Scientist: What surface does this antibody Fv cover on its target, the omega subunit of DNA-directed RNA polymerase from Pseudomonadota?
The target sequence is MARITVEDCLEHIENRFDLTLAATYRAREIAQGHEPRVDINRDKPTVIALREIAEEKTGLEMLRKVPV
The starting design is VH: QVQLVQSGAEVKKPGSSVKVSCKASGGSFKNYRVGWVRQAPGQGLEWVGSVYPLNGRTNYARKFQGRVTITADKSSNIAYMELTSLRFEDTAVYYCARRGDFVRVGGISVRGRHLAVWGQGTTVTVSS VL: QSALTQPPSASGSPGQSVTISCTGTYNDIGEHNYVSWYQQHAGKVPKLMIFEVSNRASGVPDRFSGSKSGNTASLTVSGLQAEDEADYYCSSYLTPSKGYVFGGGTKLTVL

Folding the sequences together gives this model.
């Protein structure tokens, strides 16, 4: 079972502020019933979202929805 | 400006191995994923695999799984691709390429998946 | 086996517009926007022209444009110039394990 750090996500998203926004929006989608792209592993939706971002399993289409 | 400079041309016999190097200069190395793409004579481009130098994580195209090893030495800013059990069909120019900088996607700055910076290529010729 | 389909050749006269198509499956192109276009002059290395369907790379003239409709991406070169004569490859990023898929290339000739 792999553990994912914020550092792993920063390969894909430039800074921690943007990462928090992206993870929050994806976590909201997961909480609303959208299918996770990684094992849920009893993680909270925000942690699942971070794991998706670190593994490049979150599509750019979702990221485009994050408000400017 | 980052540049990728590759090792020189190689002539190899079938069944042997080749190791191509790709040195980055003029920019950051360890936090950019480095990929390898090859081009056989008169043919198109084909992805071989990649490495993220900071953590050493790799991905390999299925076609090359078991024959390719891609590594990086983040202290020297060099990535390597080793291809074993060479065949005539492995004759190609091998390019290293690095992903681009971050781009705006909505309200988020995201690392692009595109290959923005290319090395000059290394010709590998497999002949008897 | 994911290969993107491009016409093998295209041509136009100086000043005209040429569009090069790049067709894949839903999983290769339609599902996401990771399409890029590379220009390769004879004997030279590939150069990124367009990324994420429609974004021009730094230093690329605005006469190069990209678009996507369904499972087909397109590169349009308007105001065709002699230096545009080259091979053009589309690509799409699929998944970490599958990496990139490339089109077979289009040789653009300027008449």
């Amino acid at each position: 079972m792999a553990r994912i750090t914020v550092e792993d996500c920063l390969e894909h998203i430039e800074n921690r502020f943007d990462l928090t926004l992206a993870a929050t929006y994806r976590a909201r989608e997961i909480a609303q019933g959208h299918e996770p792209r990684v094992d849920i592993n009893r993680d909270k939706p925000t942690v699942i979202a971070l794991r998706e971002i670190a593994e490049e399993k979150t599509g750019l289409e979702m990221l485009r929805k994050v408000p400017v | 400006q980052v540049q990728l400079v590759q090792s020189g041309a190689e002539v190899k016999k079938p069944g042997s191995s080749v190791k191509v190097s790709c040195k980055a200069s003029g920019g950051s190395f360890k936090n950019y994923r480095v990929g390898w793409v090859r081009q056989a004579p008169g043919q198109g481009l084909e992805w071989v695999g990649s490495v993220y130098p900071l953590n050493g994580r790799t991905n390999y195209a299925r076609k090359f799984q078991g024959r390719v090893t891609i590594t990086a030495d983040k202290s020297s800013n060099i990535a390597y691709m080793e291809l074993t059990s060479l065949r005539f069909e492995d004759t190609a120019v091998y390019y290293c390429a690095r992903r681009g900088d971050f781009v705006r996607v909505g309200g988020i700055s995201v690392r692009g998946r595109h290959l923005a910076v290319w090395g000059q290529g290394t010709t590998v010729t497999v002949s008897s | 086996q994911s290969a993107l389909t491009q016409p093998p050749s295209a041509s136009g006269s100086p000043g005209q517009s040429v569009t090069i198509s790049c067709t894949g499956t839903y999983n290769d192109i339609g599902e996401h926007n990771y399409v890029s276009w590379y220009q390769q002059h004879a004997g030279k290395v590939p150069k990124l022209m367009i990324f994420e369907v429609s974004n021009r790379a730094s230093g690329v003239p605005d006469r190069f444009s990209g678009s996507k409709s369904g499972n087909t991406a397109s590169l349009t070169v308007s105001g065709l110039q002699a230096e545009d004569e080259a091979d053009y490859y589309c690509s799409s990023y699929l998944t970490p394990s599958k990496g990139y898929v490339f089109g077979g290339g289009t040789k653009l000739t300027v008449l």

Colleague: It covers acidic E11, E14, D18 and E56 and a hydrophobic patch including L21, L60, L63 and V66, mostly with heavy-chain CDR3. Numbering is sequential along each chain. All structures and binding effects here are a model's predictions, presumably reasonable but unmeasured. Each round is compared with the template, the best design so far.

Scientist: Does heavy-chain S109->P gain or lose affinity?

Colleague: It is predicted to lose a great deal, with no reliable pose. The serine hydrogen-bonds to target E14 through backbone and side chain, and also to D18. Proline lacks a backbone NH and restricts the loop, probably disrupting that pairing.

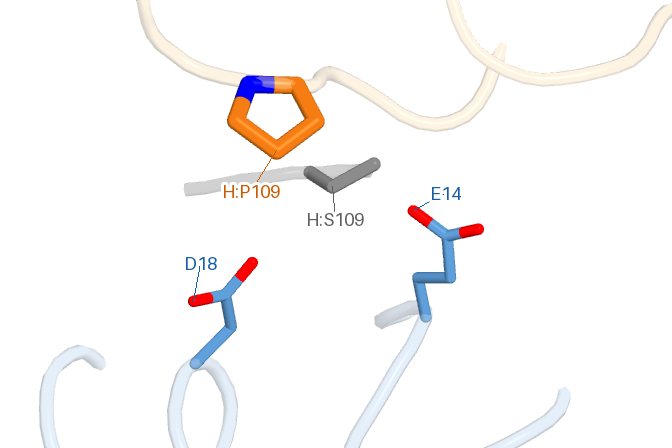
Heavy-chain S109->P is overlaid on the earlier pose near target E14 and D18, with the old side chain gray, the new orange and target residues blue. These views use one predicted model apiece and draw its polar contacts as dashes; a bond that most other predictions lack is treated as absent in the text.

Scientist: Does heavy-chain V105->I weaken or strengthen binding?

Colleague: Neither; predicted binding is steady. Both side chains rest against target L60, L63 and R64, so the extra carbon apparently adds little. Valine stays.

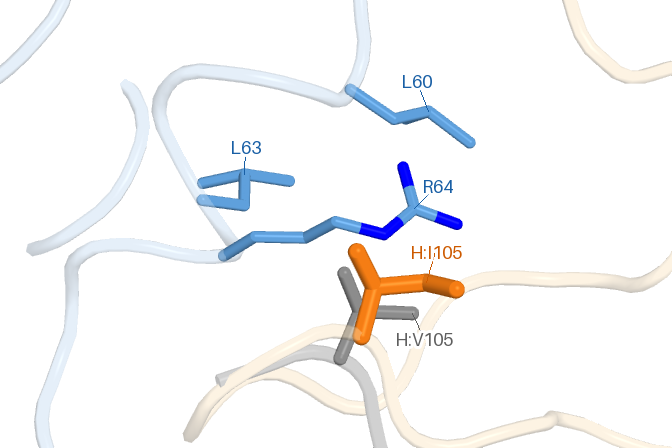
Heavy-chain V105->I is shown with target L60, L63 and R64.

Scientist: Is binding worse or better with heavy-chain S109->Y?

Colleague: About the same in the model. Tyrosine keeps the backbone bonds to target E14 and D18, which may suffice here, although the side-chain bond to E14 and heavy-chain R104's salt bridge to D18 disappear. Serine stays.

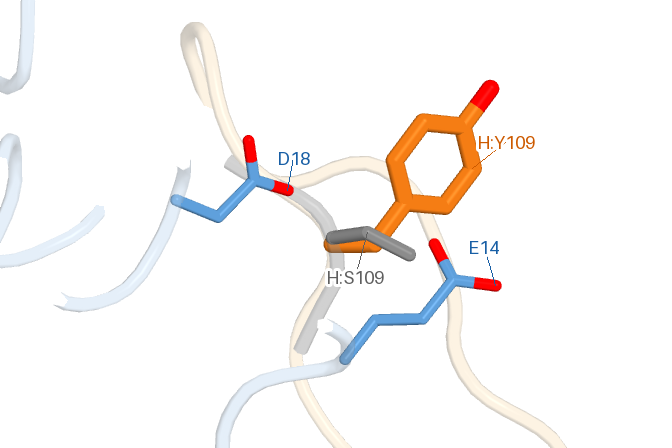
Heavy-chain S109->Y is shown with target E14 and D18.

Scientist: What does heavy-chain F102->R do to affinity?

Colleague: Predicted affinity falls sharply, and the binder has no dependable placement. The phenylalanine lies against target I13 and E14. Despite the nearby acid, this spot seems to need a nonpolar ring more than a positive charge.

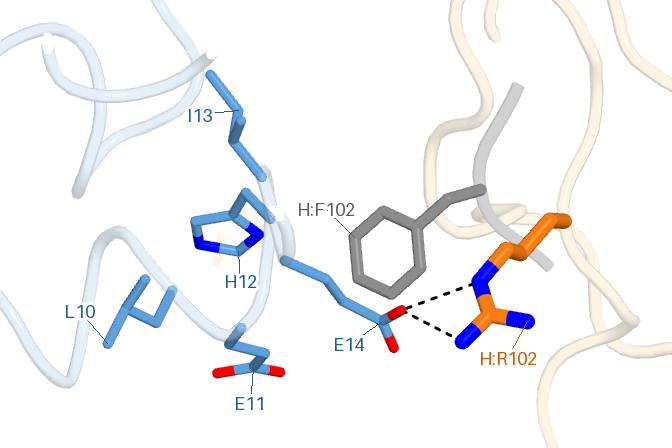
Heavy-chain F102->R is shown with target L10 through E14.

Scientist: Does light-chain N33->D weaken or strengthen binding?

Colleague: It strengthens predicted binding and enters the template. Asparagine only grazes target L60 and E61, whereas aspartate settles against L60. That closer fit may help, but it doesn't explain why an acid is preferred.

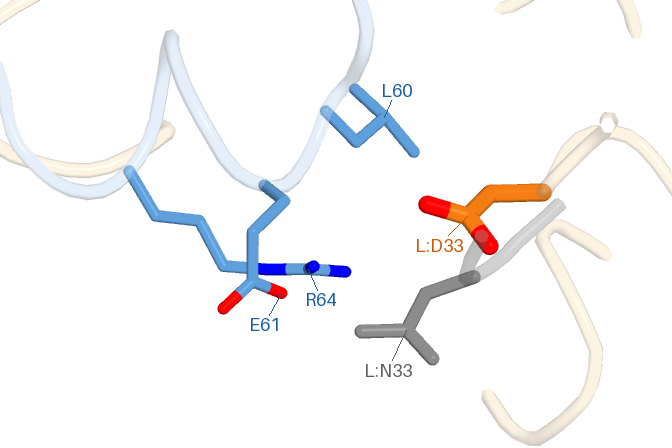
Light-chain N33->D is shown with target L60, E61 and R64.

Scientist: How does binding fare with heavy-chain R33->Q and G106->R plus light-chain P96->A?

Colleague: It is predicted to be worse, so all are dropped. The new arginine leans on target L63, R64 and V66, which glycine hardly reaches. But glutamine gives up the salt bridge to E11, alanine leaves E56, and heavy-chain R99 loses its E56 bridge. Heavy-chain R57 switches from target D8 to E11. The losses may outweigh the gains, though no single edit can be blamed.

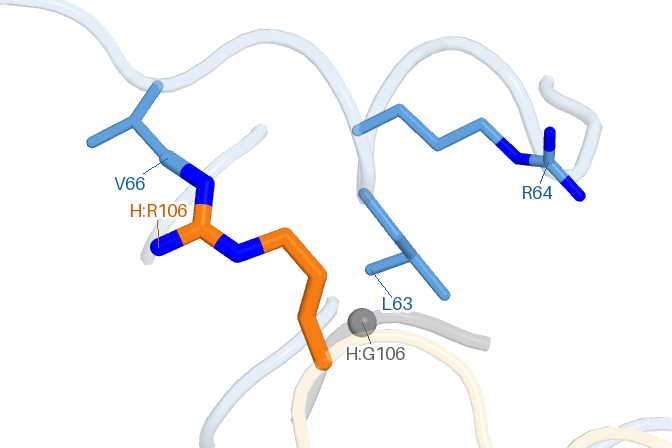
Heavy-chain G106->R is shown with target L63, R64 and V66.

Scientist: Does heavy-chain F102->E gain or lose affinity?

Colleague: The model predicts a large loss. Glutamate replaces the ring's packing with a negative charge beside target E14, and heavy-chain S109 loses its hydrogen bonds to E14. Heavy-chain R111 gains a salt bridge there, apparently too little compensation. Since either charge does badly, losing the ring probably matters beyond any repulsion.

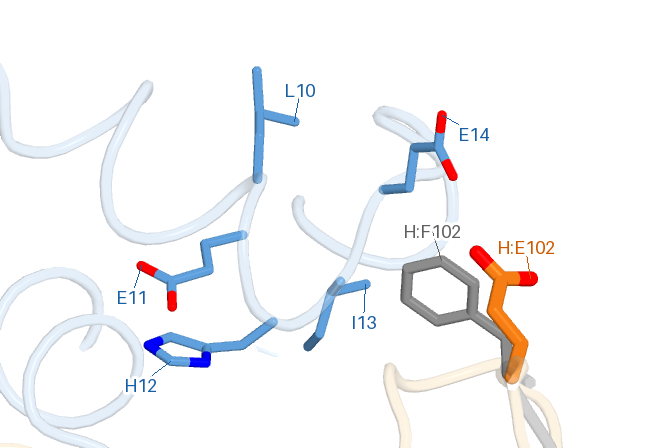
Heavy-chain F102->E is shown with target L10 through E14.

Scientist: Do heavy-chain R33->T, S109->T and R111->D together weaken or strengthen binding?

Colleague: They greatly weaken predicted binding, leaving no trustworthy pose. In the template, these positions hold target E11, E14 and H12, respectively. Removing two positive charges and adding an acid plausibly suits this acidic stretch poorly, but the effects can't be separated.

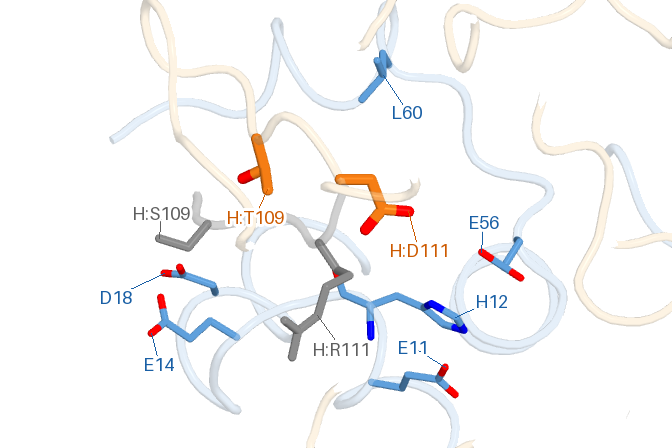
Heavy-chain S109->T and R111->D are overlaid on the earlier pose near target E11, H12, E14, D18, E56 and L60.

Scientist: Is binding worse or better with heavy-chain G100->S and D101->G plus light-chain H32->Y?

Colleague: Better, by prediction, and all three join the template. None of the original residues has a stable target contact, and the heavy-chain replacements add none. Tyrosine, however, lies along target K57, T58 and G59 and hydrogen-bonds to K57's backbone. Heavy-chain R113 and light-chain Y34 gain bonds to T58's backbone, while heavy-chain G107 loses its bond to V66. A firmer hold on that target loop may explain the gain, but credit belongs to the set.

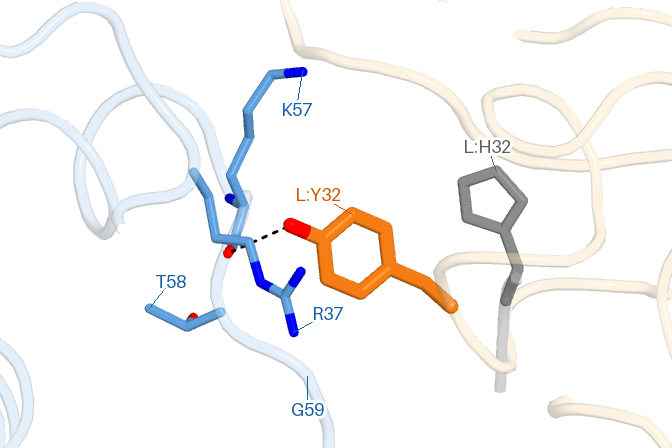
Light-chain H32->Y is shown with target R37, K57, T58 and G59.

Scientist: On this template, does heavy-chain S109->Y gain or lose affinity?

Colleague: It loses heavily in the prediction, with no credible pose to replace serine's bonds to target E14 and D18. The same edit is neutral on the starting design, so perhaps the altered loop now has less room for a bulky ring.

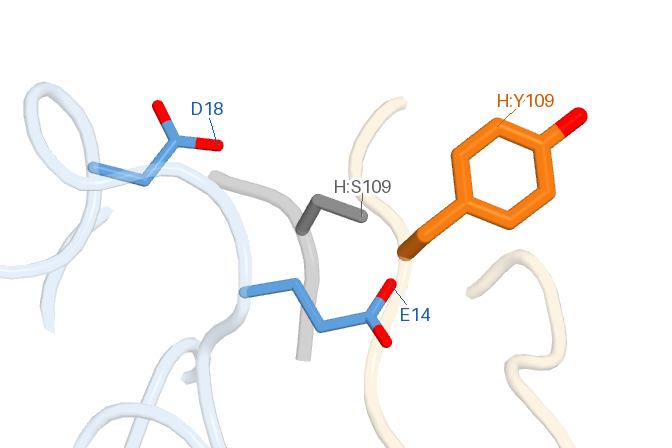
Heavy-chain S109->Y is shown with target E14 and D18.

Scientist: Does light-chain P96->R weaken or strengthen binding?

Colleague: It weakens modelled binding and is dropped. Proline nestles against target E55 and E56, but arginine finds no lasting partner despite those acids. Light-chain D33 gains a salt bridge to target R64, yet both recently added bonds to T58's backbone vanish. Proline's compact shape probably helps seat this edge.

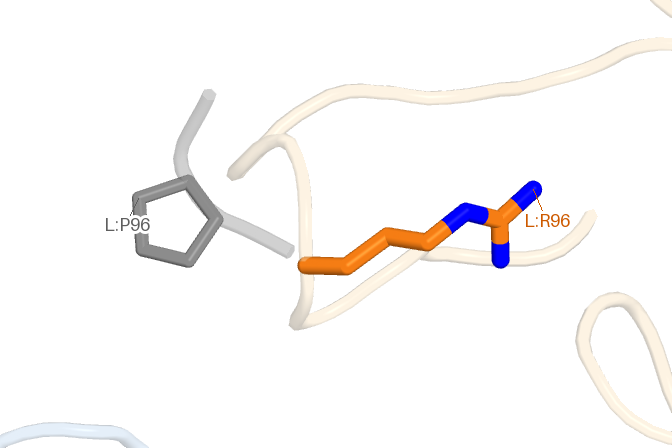
Light-chain P96->R is shown with the old binder overlaid on the new pose and no target residue close enough to draw.

Scientist: Is binding worse or better with heavy-chain R33->F?

Colleague: Neither; it is predicted to be roughly unchanged. The salt bridge to target E11 gives way to ring contacts with E11 and H12, and heavy-chain N55 gains a hydrogen bond to E11. The trade appears even, and arginine stays.

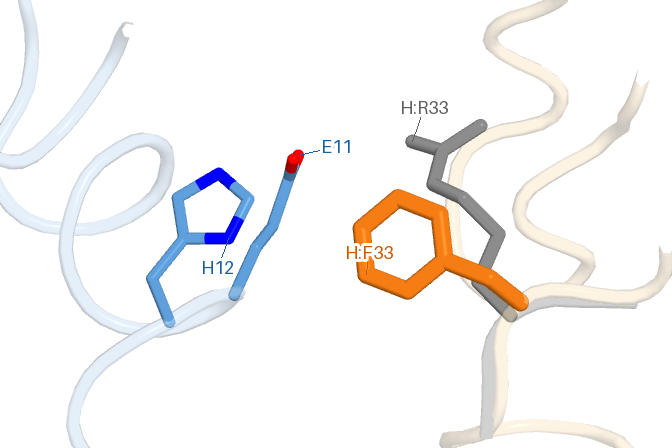
Heavy-chain R33->F is shown with target E11 and H12.

Scientist: Does heavy-chain V110->M gain or lose affinity?

Colleague: It loses predicted affinity, so valine stays. Both residues touch target L63, and heavy-chain I108 even adds contacts with I13 and A22. The contacts don't account for the loss, though flexible methionine may cost more to hold in place.

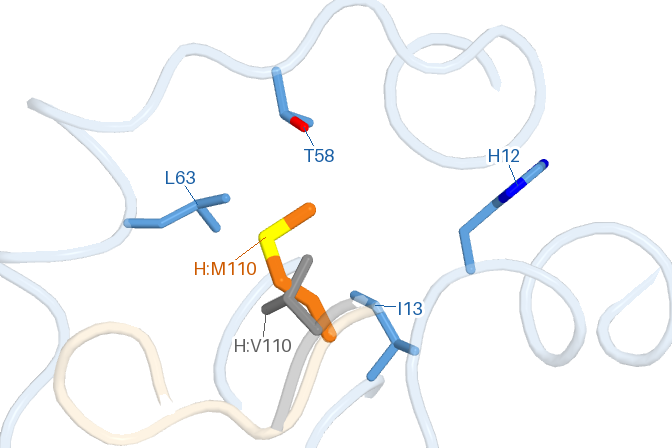
Heavy-chain V110->M is shown with target H12, I13, T58 and L63.

Scientist: What happens to binding with heavy-chain Y52->K and R104->H plus light-chain Y34->S?

Colleague: It is expected to weaken greatly. Lysine replaces tyrosine's packing against target E11 with a salt bridge, but heavy-chain R33 and R57 lose theirs to E11 and D8. Histidine abandons the bridge to D18, and serine loses both the bond to T58's backbone and the contact with L60. The damage is widespread and can't be assigned to one edit.

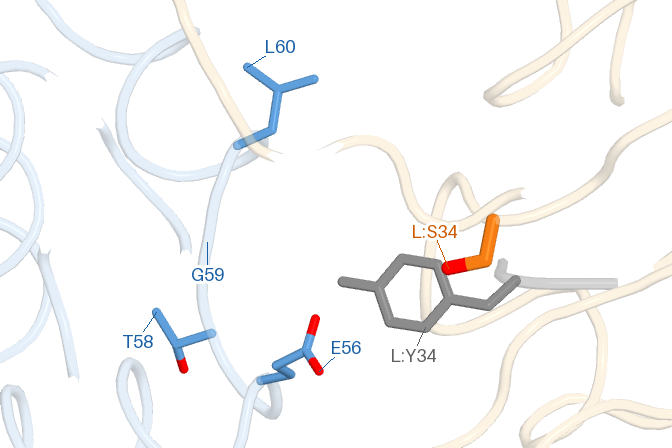
Light-chain Y34->S is shown with target E56, T58, G59 and L60.

Scientist: Is the present template worse or better with heavy-chain F102->E?

Colleague: Far worse in the model, with no convincing pose. The ring now spans target E11, H12, I13 and E14, so glutamate presumably sacrifices broad packing while bringing an acid close to two others.

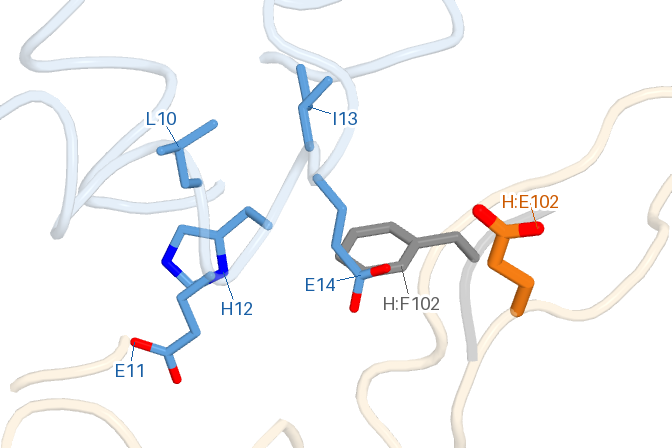
Heavy-chain F102->E is shown with target L10 through E14.

Scientist: Does heavy-chain P53->A gain or lose affinity?

Colleague: It gains predicted affinity and is kept. Neither residue in this CDR2 position makes steady contact with the target, although light-chain Y34 gains a hydrogen bond to target L60's backbone. The effect seems indirect, perhaps through relaxing the loop.

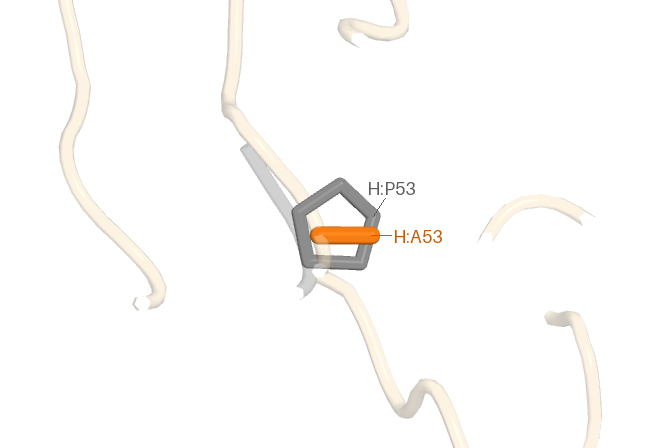
Heavy-chain P53->A is shown with no target residue close enough to draw.

Scientist: Which design is best overall?

Colleague: That one, carrying heavy-chain P53->A, G100->S and D101->G with light-chain H32->Y and N33->D. Its interface is confidently modelled, and its predicted binding is far better than the starting design's.
Its sequence is VH: QVQLVQSGAEVKKPGSSVKVSCKASGGSFKNYRVGWVRQAPGQGLEWVGSVYALNGRTNYARKFQGRVTITADKSSNIAYMELTSLRFEDTAVYYCARRSGFVRVGGISVRGRHLAVWGQGTTVTVSS VL: QSALTQPPSASGSPGQSVTISCTGTYNDIGEYDYVSWYQQHAGKVPKLMIFEVSNRASGVPDRFSGSKSGNTASLTVSGLQAEDEADYYCSSYLTPSKGYVFGGGTKLTVL

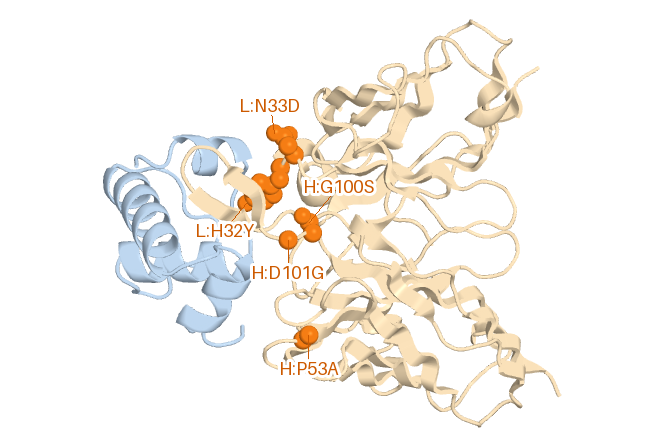
The final complex shows the target in pale blue, the binder in pale orange and side chains that differ from the start as orange spheres.

Scientist: So what does this target want from a binder?

Colleague: The predictions favor heavy-chain F102's ring against target E11 through E14, small S109 pairing with E14, and R111 bonding to H12's backbone. On the hydrophobic patch, they favor branched nonpolar residues at heavy-chain 105, 108 and 110. Heavy-chain R57, R33 and R104 meet target D8, E11 and D18, respectively, though phenylalanine also serves at 33, while R99 and R113 meet E56.

On the light chain, they favor Y32 and Y34 along target K57 through L60, aspartate at 33, and compact P96 beside E55 and E56. They argue against either charge at heavy-chain 102, proline or bulk at 109, methionine at 110, and adding arginine merely because target acids are nearby.